# Editing an antibody Fv against an archaeal PIN domain protein

The target is a PIN domain-containing protein from Archaea: MIAIDASALACFLLKEEGWREVGEALKEGALSPDLVLKEVSNAILKRFRRGEMSKEEVDAALQALSALTGRALKVEEETKYVEEAIKVAMDRGLTVFDAVYIVFSKGKNLRLMTADDRQAKAASEEGVEVRLIQAKR

The starting Fv, numbered sequentially along each chain: VH: QVQLQESGPGLVKPSETLSLTCAVSGYSISDAWWLGWIRQPPGKGLEWIGSILVDFGENYNPSLKSRVTISVDTSKNQFSLKLSSVTAADTAVYYCAGVGGLGVYFANWGQGTLVTVSS VL: QSVLTQPPSVSAAPGQKVTISCSGSSSNIRLYSVSWYQQLPGTAPKKLIYDSSKRPSGIPDRFSGSKSGTSATLGITGLQTGDEADYYCGTLDSSNNYVFGGGTKLEIK

A model of the two together, with the target as the first chain:
Amino acid sequence: MIAIDASALACFLLKEEGWREVGEALKEGALSPDLVLKEVSNAILKRFRRGEMSKEEVDAALQALSALTGRALKVEEETKYVEEAIKVAMDRGLTVFDAVYIVFSKGKNLRLMTADDRQAKAASEEGVEVRLIQAKR
Amino acid sequence: QVQLQESGPGLVKPSETLSLTCAVSGYSISDAWWLGWIRQPPGKGLEWIGSILVDFGENYNPSLKSRVTISVDTSKNQFSLKLSSVTAADTAVYYCAGVGGLGVYFANWGQGTLVTVSS
Amino acid sequence: QSVLTQPPSVSAAPGQKVTISCSGSSSNIRLYSVSWYQQLPGTAPKKLIYDSSKRPSGIPDRFSGSKSGTSATLGITGLQTGDEADYYCGTLDSSNNYVFGGGTKLEIK
């Protein structure tokens, strides 16, 4: 059981470098704030806008996200983490969105899987064990 | 080149289970997204049976969902269909399809195999 | 009956053009890209159009697709006797089902 952020989940859905490692973690079960669904959707939208995905590829990626959710990926409401998240964001120079994953991971006593170097550094500084995935450069 | 090939019994008795296997060559199905089964009764149109995302989930046609199982054997590079409690209405040509990069639905099809349900 | 509605048949002479319609709903065609499949007599279906309007490699440009609202259209120009086939539209729906149209038989007279 591991906590996962949008960078790692997008890595899996878009089959970027390291996606198989994320897939293995998902098989064992992953948790995340429900914010992850919006952020991953926005990551997919950015790829589409840059001409890197066809609409049919977007449809299939979103279908895969739907298949994961409630099964391999379980999501919880983020609201109870927001107050602590803003304090962590202030201390670490993060957005509240990024800090929510750190606070969530800490509250669940779980490692955080991320493909973002800055997220990994901040999570470690907050005492969260990190599993950093080598994503697309 | 990617090739899909259906195999299995061409004749199944009513009330028994229809069981088919799709062998994939030229591509590793562990790298695939959605893999699917489609059928076509003689003289009729295409009917989607279901699709599978390897290790993560299945979506089935609601009209068949209670009788259908799709499974994968990545070590053999194969995926399978089981349809239980068959009747004459299940007589059809069965196709496996899918395989490719992100999200391209049914880009590659097998040649099809006729399954007849008869006493 | 099919979730996606196509005419049962269309016919035209060699060299002419036809269009084949596919009528769906706000839960399928409005939201998701449309594919078209060609099934020549006695063969498996072959993907003819993806992304509602794009051709896979090897499909000639006399085949075209478009989508507007809840409907999609396949256009075929410069008709050849080898185009005589059944044509199916297909798309996802909002419940993650894949749906096909009922099929259209194209006859070349």

Every structure and outcome here is a computed prediction, not a measurement.

## Heavy Trp33 to Tyr and heavy Asn59 to Ile

With these edits in CDR-H1 and CDR-H2, predicted binding is improved over the starting design. Heavy Tyr33 keeps the tryptophan's contacts with target Leu13, Lys15 and Ala64, adds Ala60 and Ala61, and hydrogen-bonds to the Leu13 backbone. Heavy Ile59 rests against target Gln63, which the asparagine only grazed. Either edit could supply the gain. Both are carried forward, and this mutant becomes the reference, the design on which further edits are made and judged.

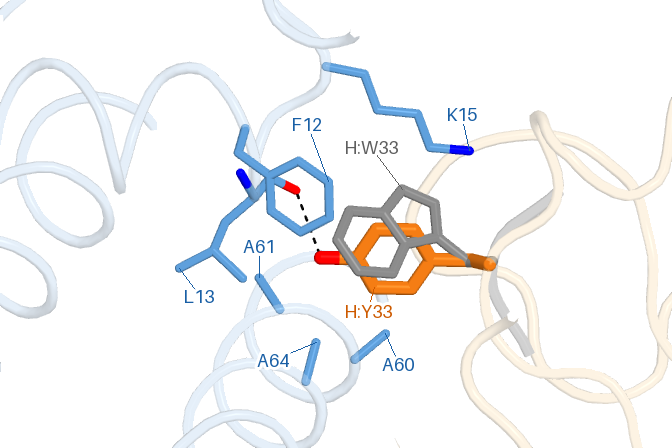
Heavy Trp33 (gray) to Tyr (orange), with target residues including Leu13, Lys15 and Ala64 in blue. Each close-up shows one of several predicted models, with close polar atoms joined by dashes; the text follows the consensus of the predictions, so the two can differ.

## Heavy Gly57 to Asp, heavy Gly103 to Phe and light Asp51 to Asn

This mutant is a far poorer predicted binder and is discarded. Both glycines made little contact, whereas heavy Asp57 (CDR-H2) forms a salt bridge with target Arg71 and heavy Phe103 (CDR-H3) meets target Glu57. Light Asn51 (CDR-L2) keeps the aspartate's hydrogen bonds and removes a negative charge beside target Glu56. Some packing elsewhere is lost, but the contacts do not explain so large a drop. The loops may need glycine's backbone freedom, or have no room for these side chains.

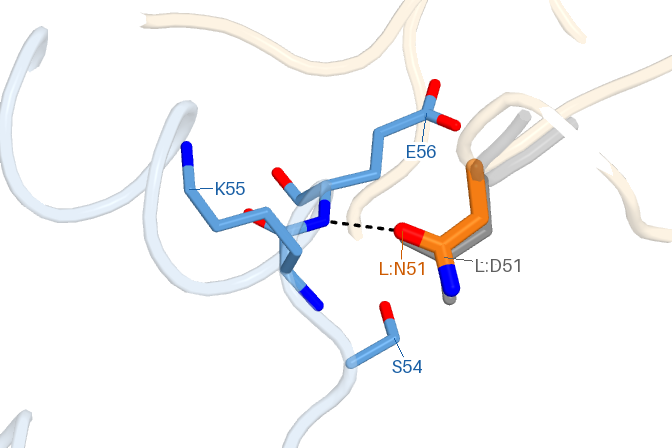
Light Asp51 to Asn, beside target Ser54, Lys55 and Glu56.

## Heavy Tyr33 to Trp, heavy Gly57 to Ser and heavy Tyr105 to Leu

Predicted binding is reduced, so the reference stands. Heavy Ser57 gains hydrogen bonds to target Ala67 and Arg71, but heavy Trp33 loses the bond to target Leu13. In CDR-H3, heavy Leu105 keeps only a backbone bond to target Glu56, giving up the tyrosine's packing and its bond to Gln63. Together, the losses may outweigh the gains.

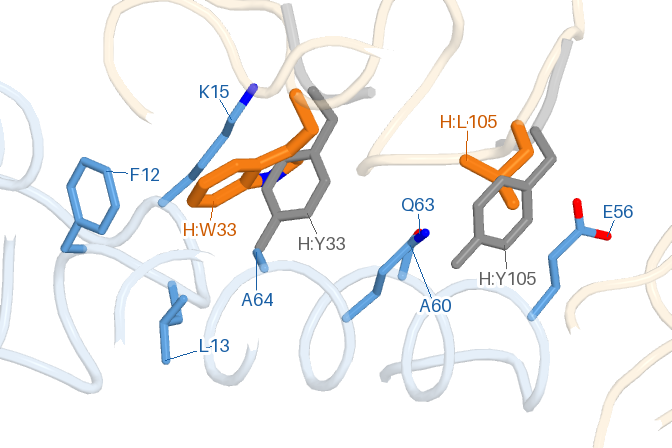
Heavy Tyr33 to Trp and heavy Tyr105 to Leu, with target Leu13, Glu56 and Gln63.

## Heavy Trp34 to Lys and heavy Val104 to Pro

These CDR-H1 and CDR-H3 edits greatly reduce predicted binding and are dropped. Heavy Trp34 lay along a target helix at Ala60, Gln63, Ala64 and Ala67; lysine merely brushes Gln63. Heavy Pro104 contacts target Glu56 and Asp59 more than valine did, but the pose shifts and heavy Asp31 loses its salt bridge to target Arg20. A flexible, charged chain is probably a poor substitute for a broad ring on this alanine-rich surface.

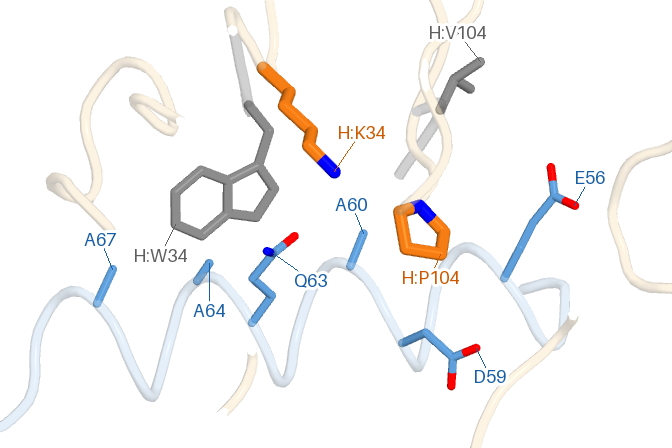
Heavy Trp34 to Lys and heavy Val104 to Pro, with target Glu56, Ala60, Gln63 and Ala67.

## Heavy Glu58 to Asp, heavy Gly103 to Asn and light Asn96 to Leu

Predicted binding is essentially unchanged, and the reference stays. In CDR-H2, the shorter acid at heavy 58 preserves the salt bridge to target Arg71. Heavy Asn103 adds contact with target Glu57, so glycine is not indispensable there. In CDR-L3, light Leu96 retains packing and a backbone bond to target Gln63, though its nonpolar side chain cannot keep asparagine's hydrogen bond to target Ser66.

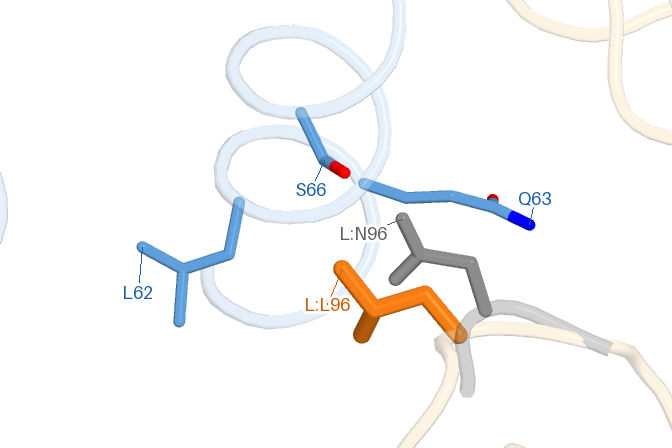
Light Asn96 to Leu, near target Leu62, Gln63 and Ser66.

## Heavy Leu53 to Ala and light Tyr32 to Asp

The result is a much poorer predicted binder, which is set aside. Shortening heavy Leu53 (CDR-H2) removes its contact with target Ala64. In CDR-L1, light Tyr32 leaned on target Asp59, whereas the new aspartate lies against target Lys55. Lost hydrophobic packing and repulsion from Asp59 are both plausible causes, and this pair cannot separate them.

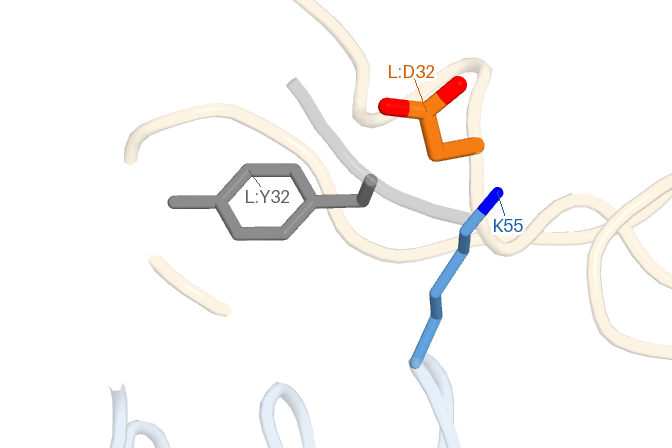
Light Tyr32 to Asp beside target Lys55, with the reference superimposed on the mutant's pose.

## Heavy Tyr105 to Leu and light Asn96 to Gly

These edits leave predicted binding about the same and are not kept. Heavy Leu105 still touches target Ala60 but loses Gln63, while light Gly96 gives up asparagine's side-chain contacts with target Gln63 and Ser66. Both positions retain their backbone hydrogen bonds, which need no particular side chain and may help explain the tolerance here.

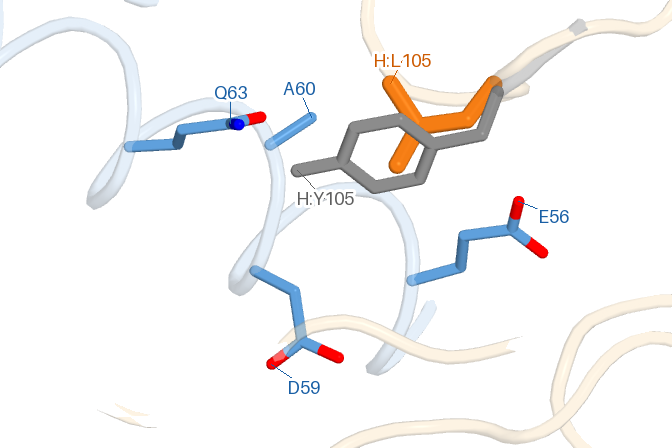
Heavy Tyr105 to Leu, with target Glu56, Asp59, Ala60 and Gln63.

## Light Asp51 to Tyr and light Asn96 to Gln

Predicted binding is sharply reduced, and the reference is retained. The mutant cannot be placed reliably on the target, so its contacts are unknown. Light Asp51 hydrogen-bonded to the backbone of target Lys55 and Glu56, a close approach that may leave no room for a ring. The conservative edit at light 96 seems the less likely cause.

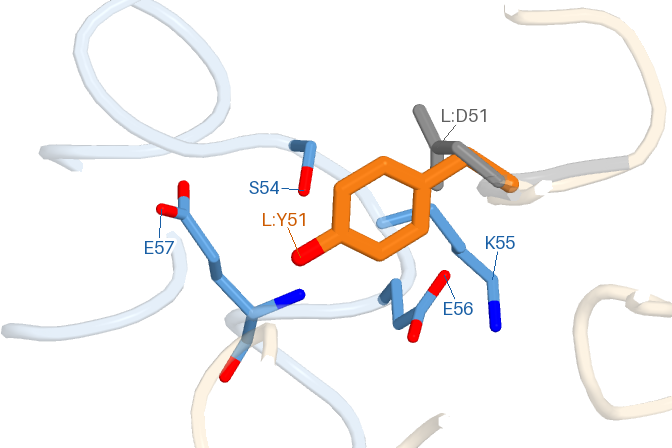
Light Asp51 to Tyr, overlaid on the reference pose near target Lys55 and Glu56.

## Heavy Tyr33 to Trp and heavy Gly103 to Ser

There is no appreciable change in predicted binding, and neither edit is adopted. Heavy Trp33 covers target Leu13, Lys15 and Ala64 without tyrosine's hydrogen bond, and heavy Ser103, like glycine, only skims target Glu56. That hydrogen bond therefore appears dispensable, a caution against crediting the first improvement to tyrosine alone.

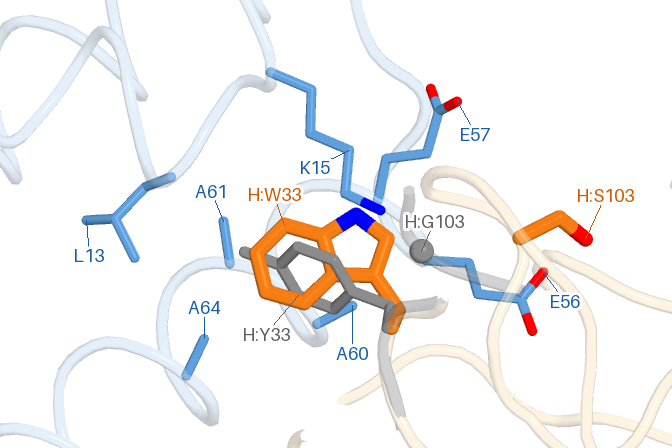
Heavy Tyr33 to Trp and heavy Gly103 to Ser, with target Leu13, Lys15, Glu56 and Ala64.

## Heavy Ser30 to Ile and heavy Tyr33 to Ile

These CDR-H1 isoleucines make a poorer predicted binder, so the reference holds. Heavy Ile30 stays at the fringe near target Trp19, as serine did. Heavy Ile33 keeps target Lys15 but no longer reaches Leu13, Ala60, Ala61 or Ala64. A short, branched chain may fit this spot less well than a flat ring.

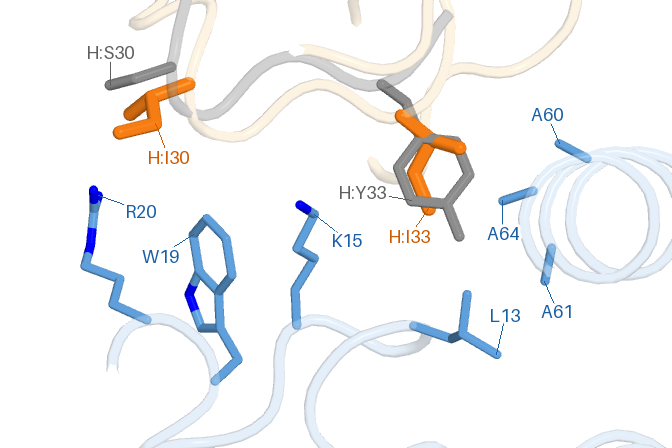
Heavy Ser30 to Ile and heavy Tyr33 to Ile, with target Leu13, Lys15, Trp19 and Ala64.

## Heavy Tyr33 to Gly and light Asn96 to Tyr

Predicted binding stays roughly level, and the reference is not replaced. Heavy Gly33 loses nearly all the ring's contacts. Light Tyr96 keeps asparagine's contacts with target Gln63 and trades the hydrogen bond to Ser66 for packing against Leu62 and Ser66. A gain on the light chain may be offsetting a loss on the heavy chain.

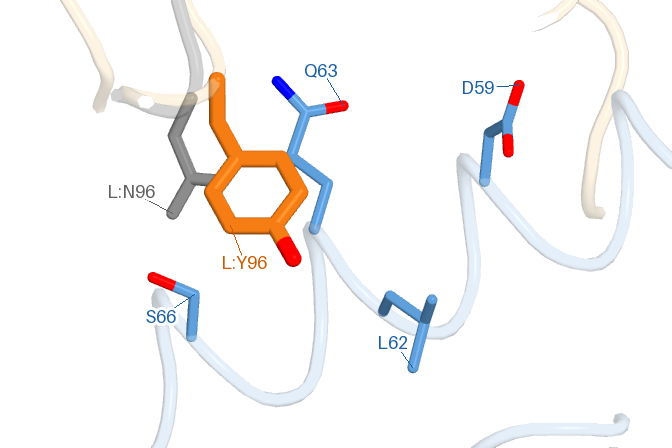
Light Asn96 to Tyr, near target Leu62, Gln63 and Ser66.

## Heavy Ile59 to Leu and light Asn96 to Lys

This pair reduces predicted binding and is discarded. Heavy Leu59 still meets target Gln63, and light Lys96 spans target Leu62, Gln63 and Ser66, as tyrosine did. Elsewhere, heavy Trp34 loses its hold on target Ala60, and heavy Ala32 its backbone bond to target Lys15. The cost may thus be indirect, arising from disturbed neighbors.

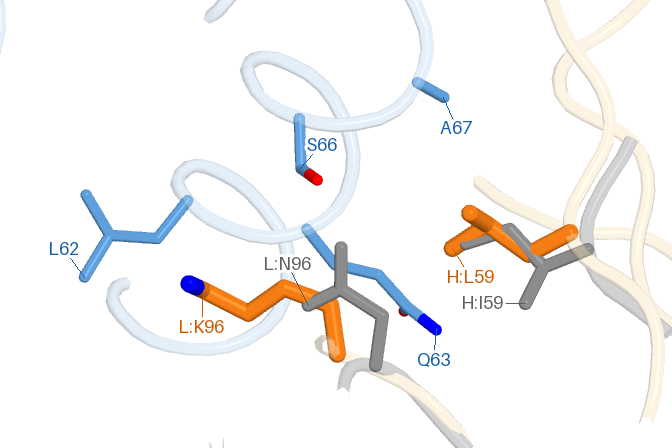
Heavy Ile59 to Leu and light Asn96 to Lys, with target Leu62, Gln63, Ser66 and Ala67.

## Heavy Val104 to Pro, light Tyr32 to Phe and light Asn96 to Tyr

This mutant is a better predicted binder and becomes the reference, carrying all three edits forward. Heavy Pro104, like valine, hardly reaches target Glu56, though it may stiffen CDR-H3. Light Phe32 keeps the contact with target Asp59 without a hydroxyl. Light Tyr96 again extends the packing to target Leu62 and Ser66. That is the clearest change in contacts, but no mutant isolates its contribution.

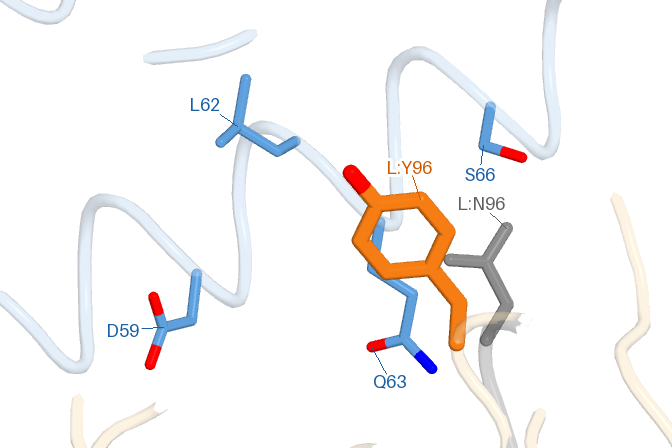
Light Asn96 to Tyr, with target Asp59, Leu62, Gln63 and Ser66.

## Heavy Tyr33 to Phe, light Ser33 to Lys and light Leu92 to His

Predicted binding is greatly reduced, and the edits are dropped. No dependable pose emerges. In the reference, light Ser33 (CDR-L1) hydrogen-bonds to target Glu56 and Asp59, and light Leu92 (CDR-L3) rests against Asp59. Lysine may crowd this site despite its complementary charge, and histidine may disturb the packing. Heavy Phe33 lacks the hydroxyl that bonds to target Leu13, but losing that bond was tolerated earlier.

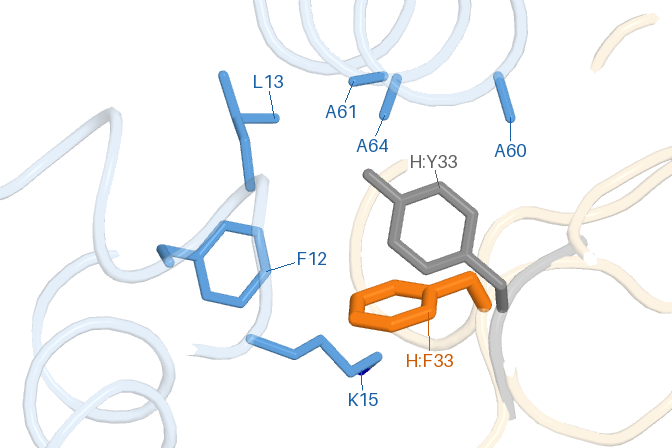
Heavy Tyr33 to Phe, overlaid on the reference pose near target Leu13, Lys15 and Ala64.

## Heavy Ala32 to Phe and light Asp51 to Trp

A far poorer predicted binder results, leaving the reference in place. Again the pose is too uncertain to give contacts. Heavy Ala32 (CDR-H1) only grazed target Lys15, whereas light Asp51 sat against the backbone of target Lys55 and Glu56. Crowding at light 51 would fit both aromatic replacements tried there, although heavy Phe32 could also distort its own loop.

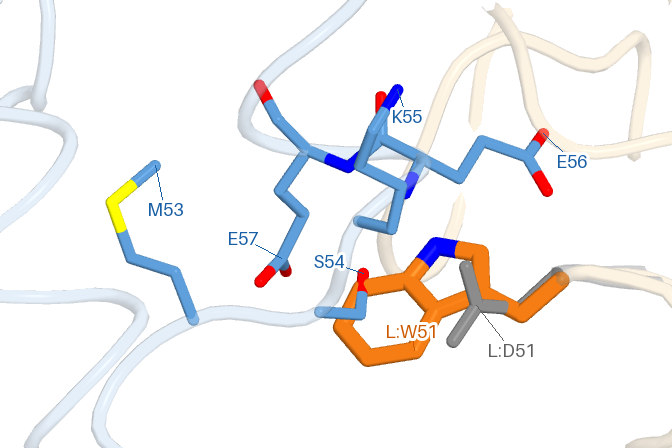
Light Asp51 to Trp, overlaid on the reference pose near target Ser54, Lys55 and Glu56.

## Heavy Ala32 to Gly, heavy Tyr33 to Gly and heavy Trp34 to Phe

Trimming these CDR-H1 side chains reduces predicted binding, and the mutant is not kept. Both glycines make only glancing contact, so the tyrosine's packing disappears. Heavy Phe34 still covers target Gln63, Ala64 and Ala67, but loses Ala60 and, lacking the indole NH, tryptophan's hydrogen bonds. The combined losses probably explain the decline.

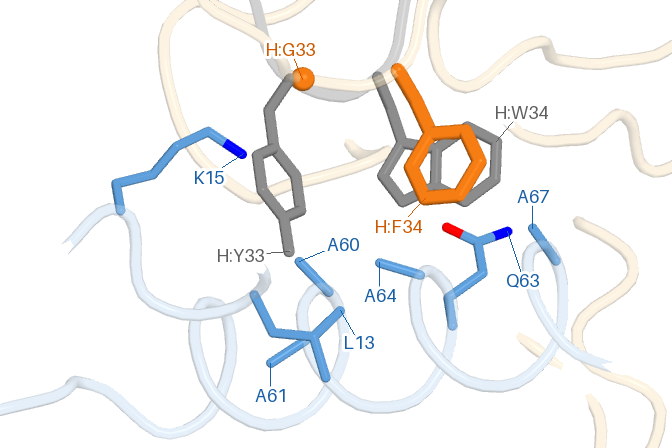
Heavy Tyr33 to Gly and heavy Trp34 to Phe, with target Leu13, Ala60, Gln63 and Ala67.

## The resulting design

The best design combines heavy Trp33 to Tyr, Asn59 to Ile and Val104 to Pro with light Tyr32 to Phe and Asn96 to Tyr. It is a far better predicted binder than the starting Fv, and its interface is modelled with confidence.

Its sequence: VH: QVQLQESGPGLVKPSETLSLTCAVSGYSISDAYWLGWIRQPPGKGLEWIGSILVDFGEIYNPSLKSRVTISVDTSKNQFSLKLSSVTAADTAVYYCAGVGGLGPYFANWGQGTLVTVSS VL: QSVLTQPPSVSAAPGQKVTISCSGSSSNIRLFSVSWYQQLPGTAPKKLIYDSSKRPSGIPDRFSGSKSGTSATLGITGLQTGDEADYYCGTLDSSYNYVFGGGTKLEIK

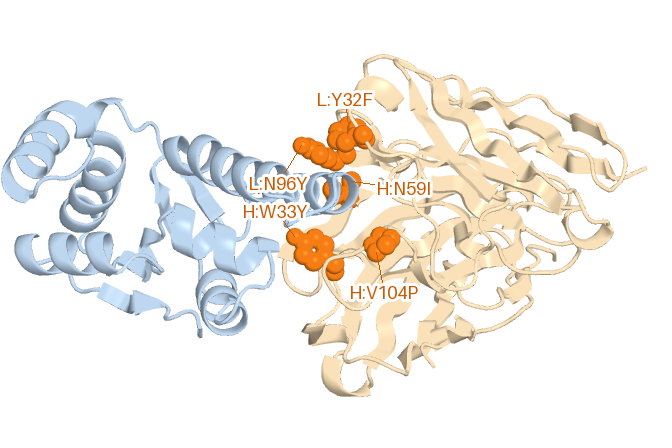
The final complex, with the target pale blue, the Fv pale orange and side chains that differ from the start as orange spheres.

## What this target wants from a binder

The predictions favor aromatic coverage of the target helix around Ala60, Gln63 and Ala64: tryptophan at heavy 34, tyrosine or tryptophan at heavy 33, and tyrosine at light 96, supported by aliphatic heavy Leu53 and Ile59. An uncharged ring at light 32 suits target Asp59. Heavy Phe56, never edited, covers target Phe12, Leu26 and Leu68.

Around this core, the favored design pairs acids at heavy 31, 55 and 58 with target Arg20, Lys27 and Arg71, and light Lys47 with target Glu56. Compact, polar light Ser33 and Asp51 bond to the target backbone at Glu56.

The predictions argue against bulk at light 33 or 51, charge at heavy 34 or light 32, and truncation of heavy Leu53. They also favor keeping heavy Gly57, since both mutants replacing it fared worse despite new contacts. Because every mutant combined edits, each preference remains an inference.